Engineer: A cysteine, closing a Cys-Lys-Lys-Cys motif, sits in a loop at this site on a Zn-ribbon domain-containing OB-fold protein from Euryarchaeota. The target sequence is MITYNEFMKNLESGDFLVLKCKKCGTLNLPPKALCQECFDSELECIKIKNKGKILSYTTIHVPSTKFKDRAPYTSAIVELEGGIKITGIVLTDPEVGKKVRIETENGAIVFR

The binder is an antibody Fv, numbered sequentially along each chain, and it starts as VH: QVQLQESGPGLVAPSQSLSITCTVSGFSLTHHGVNWVRQPPGKGLEWLGMIATDGSSGYNSALKSRLSISKDNSKSQVFLKMNSLHTDDTARYYCARDLIGYIYYWGQGTTLTVSS VL: DIVLTQSPASLSASVGETVTITCRASGNVNKRLAWYQQKQGKSPQLLVYYASYLADGVPSRFSGSGSGTQYSLKINSLQPEDFGSYYCQHSYGLTSTFGGGTKLEIK

How does it sit on the target?

Analyst: Its loops meet a lysine-rich surface of strands and loops around that cysteine, Cys24. All structures and binding outcomes here are computed, and none is measured.

Engineer: What happens with heavy-chain T53D, in CDR-H2?

Analyst: It is predicted to bind worse. Heavy-chain Thr53 hydrogen-bonds to the target's Glu44 through both backbone and side chain, and also to the backbone of Cys45. The aspartate variant has no reliable pose, so its contacts are unknown, but trading a small neutral hydroxyl for a charge probably disturbs that arrangement.

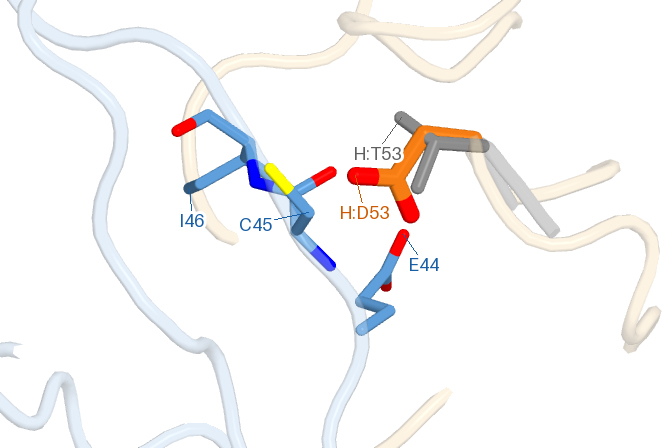
Heavy-chain T53D is laid onto the earlier pose near target Glu44, Cys45 and Ile46, with the old side chain gray, the new one orange and target residues blue. Each close-up shows one of several predicted models, with close polar atoms joined by dashes; the description keeps to bonds found in a majority of the models.

Engineer: And next door, heavy-chain D54N?

Analyst: The modelled interface deteriorates. Heavy-chain Asp54 rests against the target's Lys22 and forms a salt bridge with it. Asparagine has nearly the same shape but no charge, and the variant's placement is uncertain, which suggests that the charge matters.

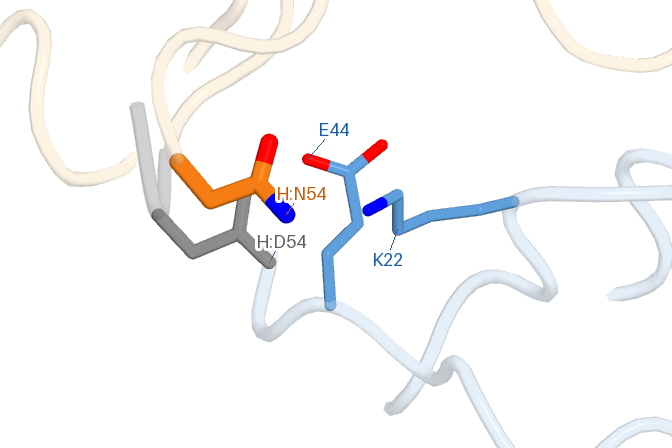
Heavy-chain D54N is shown with target Lys22 and Glu44.

Engineer: What about the same replacement in CDR-H3, heavy-chain D98N?

Analyst: That is computed to be unfavorable. Heavy-chain Asp98 forms a salt bridge with Lys20, on a target strand. An amide can still hydrogen-bond but cannot balance a lysine's charge, which may be why no dependable pose emerges.

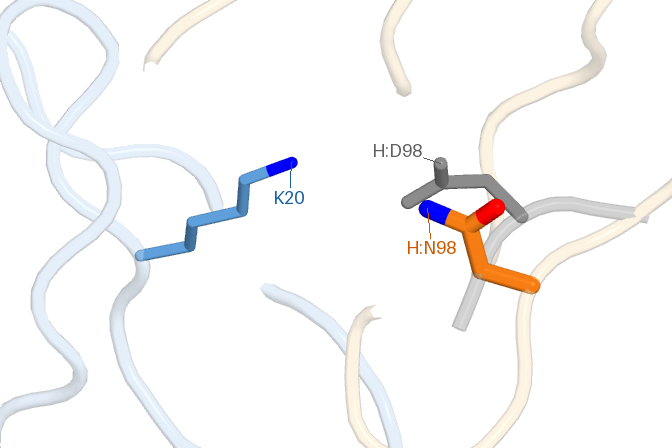
Heavy-chain D98N is overlaid on the earlier pose beside target Lys20.

Engineer: How does light-chain Y53L fare, in CDR-L2?

Analyst: It is predicted to bind worse. Light-chain Tyr53 only grazes the target's Glu79, and the leucine variant cannot be placed with confidence. The ring and hydroxyl are lost, but so faint a contact does not explain the result well.

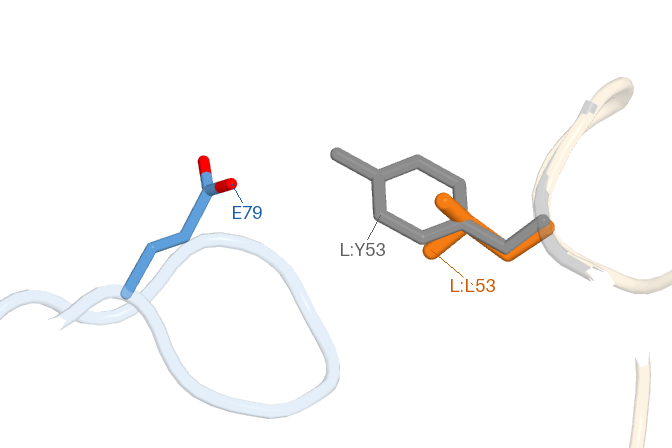
Light-chain Y53L is superimposed on the earlier pose near target Glu79.

Engineer: What does heavy-chain G101V do in CDR-H3?

Analyst: The modelled interface deteriorates, and the pose becomes uncertain. Heavy-chain Gly101 brushes the target's Lys20. A branched valine might crowd that lysine or restrict a loop shape that glycine allows.

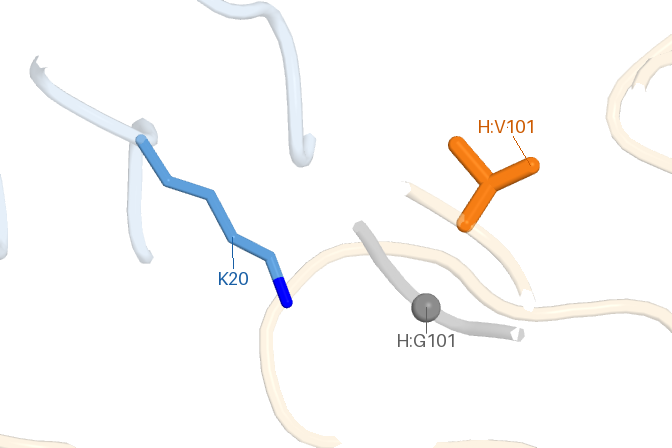
Heavy-chain G101V is laid onto the earlier pose beside target Lys20.

Engineer: Suppose a charge is reversed, with heavy-chain D54K?

Analyst: The reversal is computed to be unfavorable, and it yields no trustworthy pose. It removes the acidic partner of the target's Lys22 and would put a positive charge there instead. The lost salt bridge is the likely cause, as with asparagine.

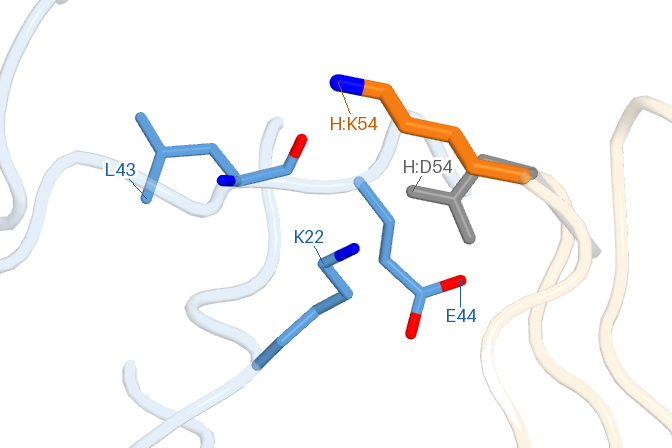
Heavy-chain D54K is overlaid on the earlier pose near target Lys22, Leu43 and Glu44.

Engineer: What comes of light-chain Y92R, in CDR-L3?

Analyst: It is predicted to bind better and becomes the reference, the design against which further variants are compared. Light-chain Tyr92 lies against the target's Cys24, and arginine does the same, plausibly through its long aliphatic stem. The position evidently needs no aromatic ring, though the unchanged contact leaves the gain unexplained.

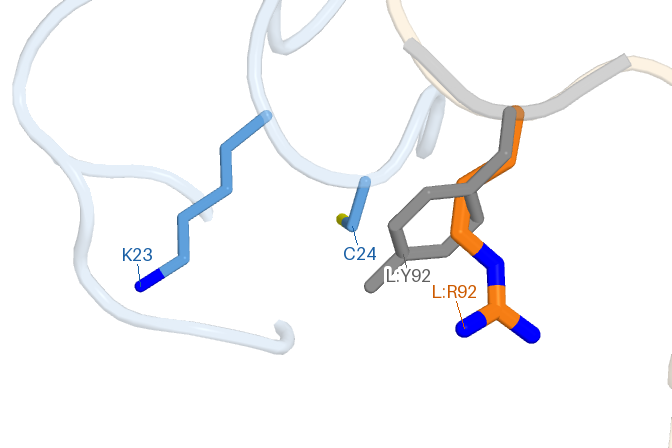
Light-chain Y92R is shown with target Lys23 and Cys24.

Engineer: On that reference, what about heavy-chain D54S?

Analyst: The modelled interface deteriorates sharply. Heavy-chain Asp54 still forms its salt bridge with the target's Lys22 in the reference, whereas the serine variant has no settled pose. A short, neutral hydroxyl seems a poor substitute for the carboxylate.

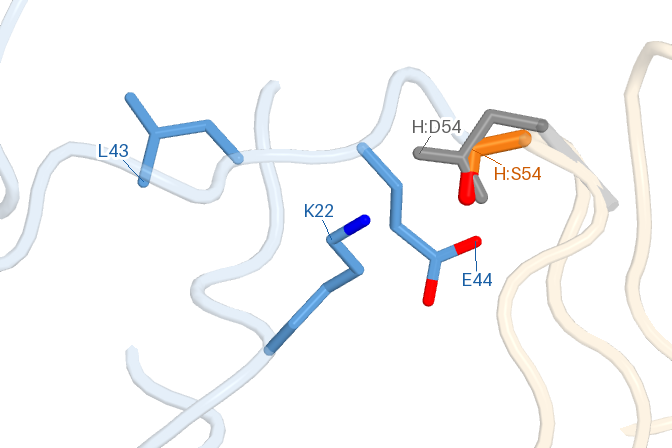
Heavy-chain D54S is superimposed on the earlier pose near target Lys22, Leu43 and Glu44.

Engineer: And with no side chain there, heavy-chain D54G?

Analyst: That is predicted to bind far worse, again without a reliable pose. Glycine offers the target's Lys22 no charge to pair with. Asparagine, lysine, serine and glycine differ widely in size, so their shared lack of a negative charge is the simplest explanation.

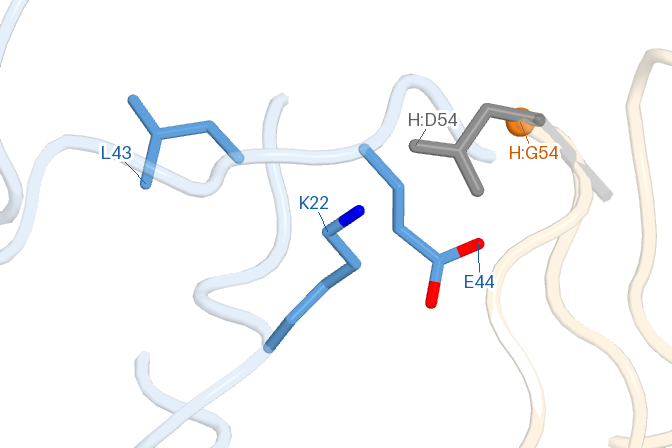
Heavy-chain D54G is laid onto the earlier pose near target Lys22, Leu43 and Glu44.

Engineer: How does light-chain A51L turn out, in CDR-L2?

Analyst: It is computed to be favorable and joins light-chain Y92R in the reference. Neither alanine nor leucine makes a consistent contact with the target, but nearby light-chain Tyr53 gains a hydrogen bond to the target's Glu79. The larger side chain may act indirectly, by adjusting how the loop sits.

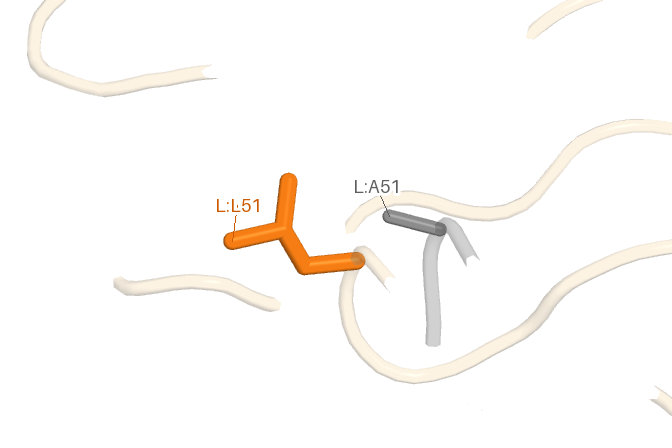
Light-chain A51L is shown with no target residue close enough to be drawn.

Engineer: What does light-chain Y53L do in this background?

Analyst: Here it is predicted to bind far worse, and its placement is uncertain. Leucine cannot supply the hydrogen bond that light-chain Tyr53 now makes to the target's Glu79. That loss may contribute, although the replacement is also computed to be unfavorable in the starting design, which lacks the bond.

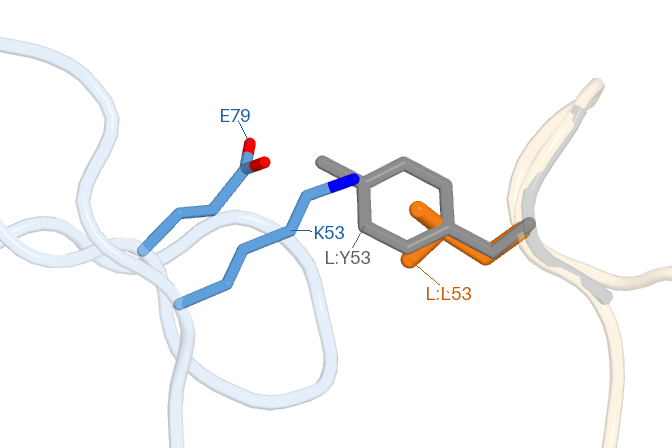
Light-chain Y53L is overlaid on the earlier pose near target Lys53 and Glu79.

Engineer: What about heavy-chain Y104E, in CDR-H3?

Analyst: The modelled interface improves, and the replacement is carried into the reference. Heavy-chain Tyr104 has no persistent target contact, while glutamate forms a salt bridge with Lys49, in a target loop. That lysine pairs with light-chain Asp56 from the start, so the gain probably comes from giving it another acidic partner.

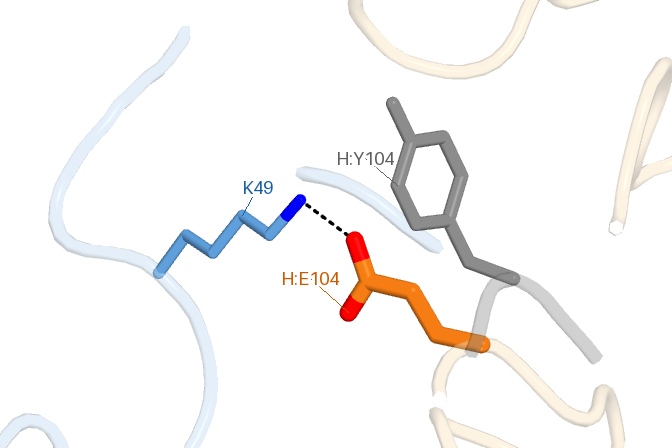
Heavy-chain Y104E is shown with target Lys49.

Engineer: And light-chain A55N, in CDR-L2?

Analyst: Predicted binding is about the same, so the reference keeps alanine. Light-chain Ala55 makes no regular contact with the target, and asparagine just reaches the target's Lys49. A glancing touch from a neutral amide apparently adds little.

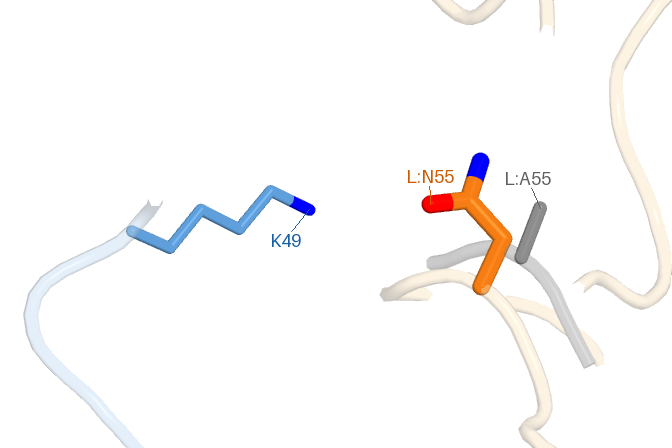
Light-chain A55N is shown with target Lys49.

Engineer: What happens with heavy-chain T53K?

Analyst: It is computed to be strongly unfavorable and gives no dependable pose. Lysine might seem a match for the target's Glu44, but it displaces the threonine that hydrogen-bonds to Glu44 and the Cys45 backbone. With either charge predicted to bind worse here, the compact hydroxyl's fit against the strand seems to count for more than charge pairing.

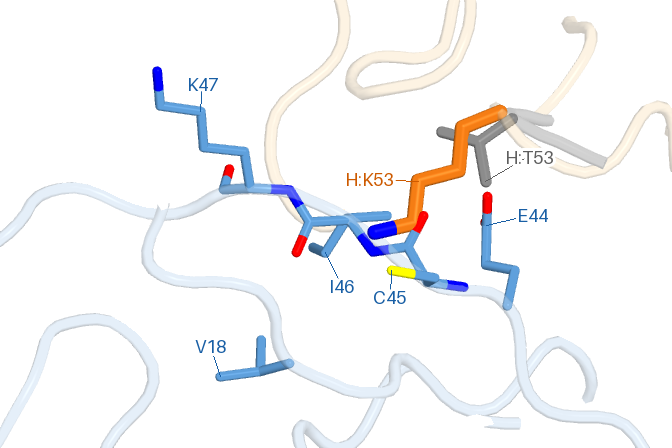
Heavy-chain T53K is superimposed on the earlier pose near target Val18, Glu44, Cys45, Ile46 and Lys47.

Engineer: And light-chain Y53L, now that heavy-chain Glu104 is present?

Analyst: The modelled interface is essentially unchanged, and the reference keeps tyrosine. Light-chain Tyr53 is back to skimming the target's Glu79, and leucine makes no stable target contact. Elsewhere, heavy-chain His31 gains packing against the target's Asp15, while heavy-chain Asp54 comes close to the like-charged Glu44. The cost of this replacement depends on the background, and perhaps the added salt bridge makes the pose less reliant on the tyrosine.

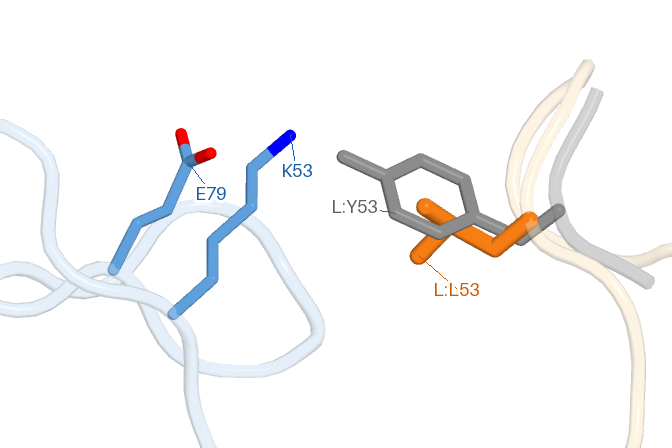
Light-chain Y53L is shown with target Lys53 and Glu79.

Engineer: Which design comes out best overall?

Analyst: The one with light-chain Y92R+A51L and heavy-chain Y104E. It is predicted to bind far better than the start, with a confidently modelled interface. Its sequence is VH: QVQLQESGPGLVAPSQSLSITCTVSGFSLTHHGVNWVRQPPGKGLEWLGMIATDGSSGYNSALKSRLSISKDNSKSQVFLKMNSLHTDDTARYYCARDLIGYIEYWGQGTTLTVSS VL: DIVLTQSPASLSASVGETVTITCRASGNVNKRLAWYQQKQGKSPQLLVYYLSYLADGVPSRFSGSGSGTQYSLKINSLQPEDFGSYYCQHSRGLTSTFGGGTKLEIK

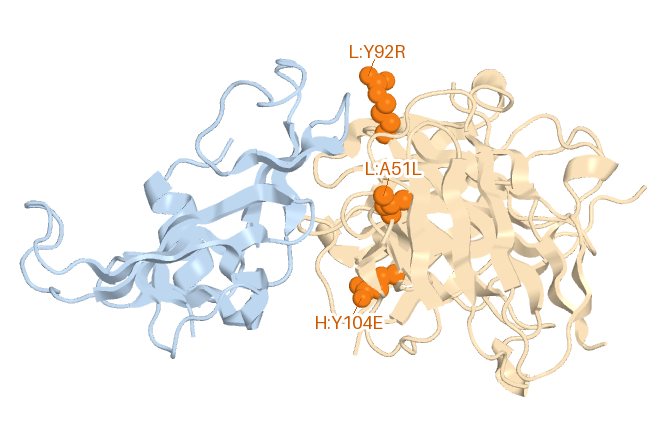
The whole final complex is shown with the target pale blue, the binder pale orange and the side chains that differ from the start as orange spheres.

Engineer: So what does this target want from a binder?

Analyst: The predictions favor acidic side chains facing its lysines: heavy-chain Asp54 at Lys22, heavy-chain Asp98 at Lys20, and heavy-chain Glu104 with light-chain Asp56 at Lys49. They also favor the small hydroxyl of heavy-chain Thr53 against the target's Glu44 and Cys45, glycine at heavy-chain 101, arginine at light-chain 92 against the target's Cys24, and leucine behind the interface at light-chain 51.

Other modelled contacts are untested by replacement. Heavy-chain His31 and His32 pack against the target's Lys47, heavy-chain Ile100 covers its Leu27 and Glu81, and heavy-chain Ser56 hydrogen-bonds to its Lys22. Light-chain Arg32, Gly93 and Leu94 add hydrogen bonds along the target's stretch from Lys20 to Thr26.

The predictions argue against removing the negative charge at heavy-chain 54 or 98, putting either charge at heavy-chain 53, or adding branched bulk at heavy-chain 101. At light-chain 53, tyrosine is the safer choice, since leucine is computed to be tolerated only in the final background.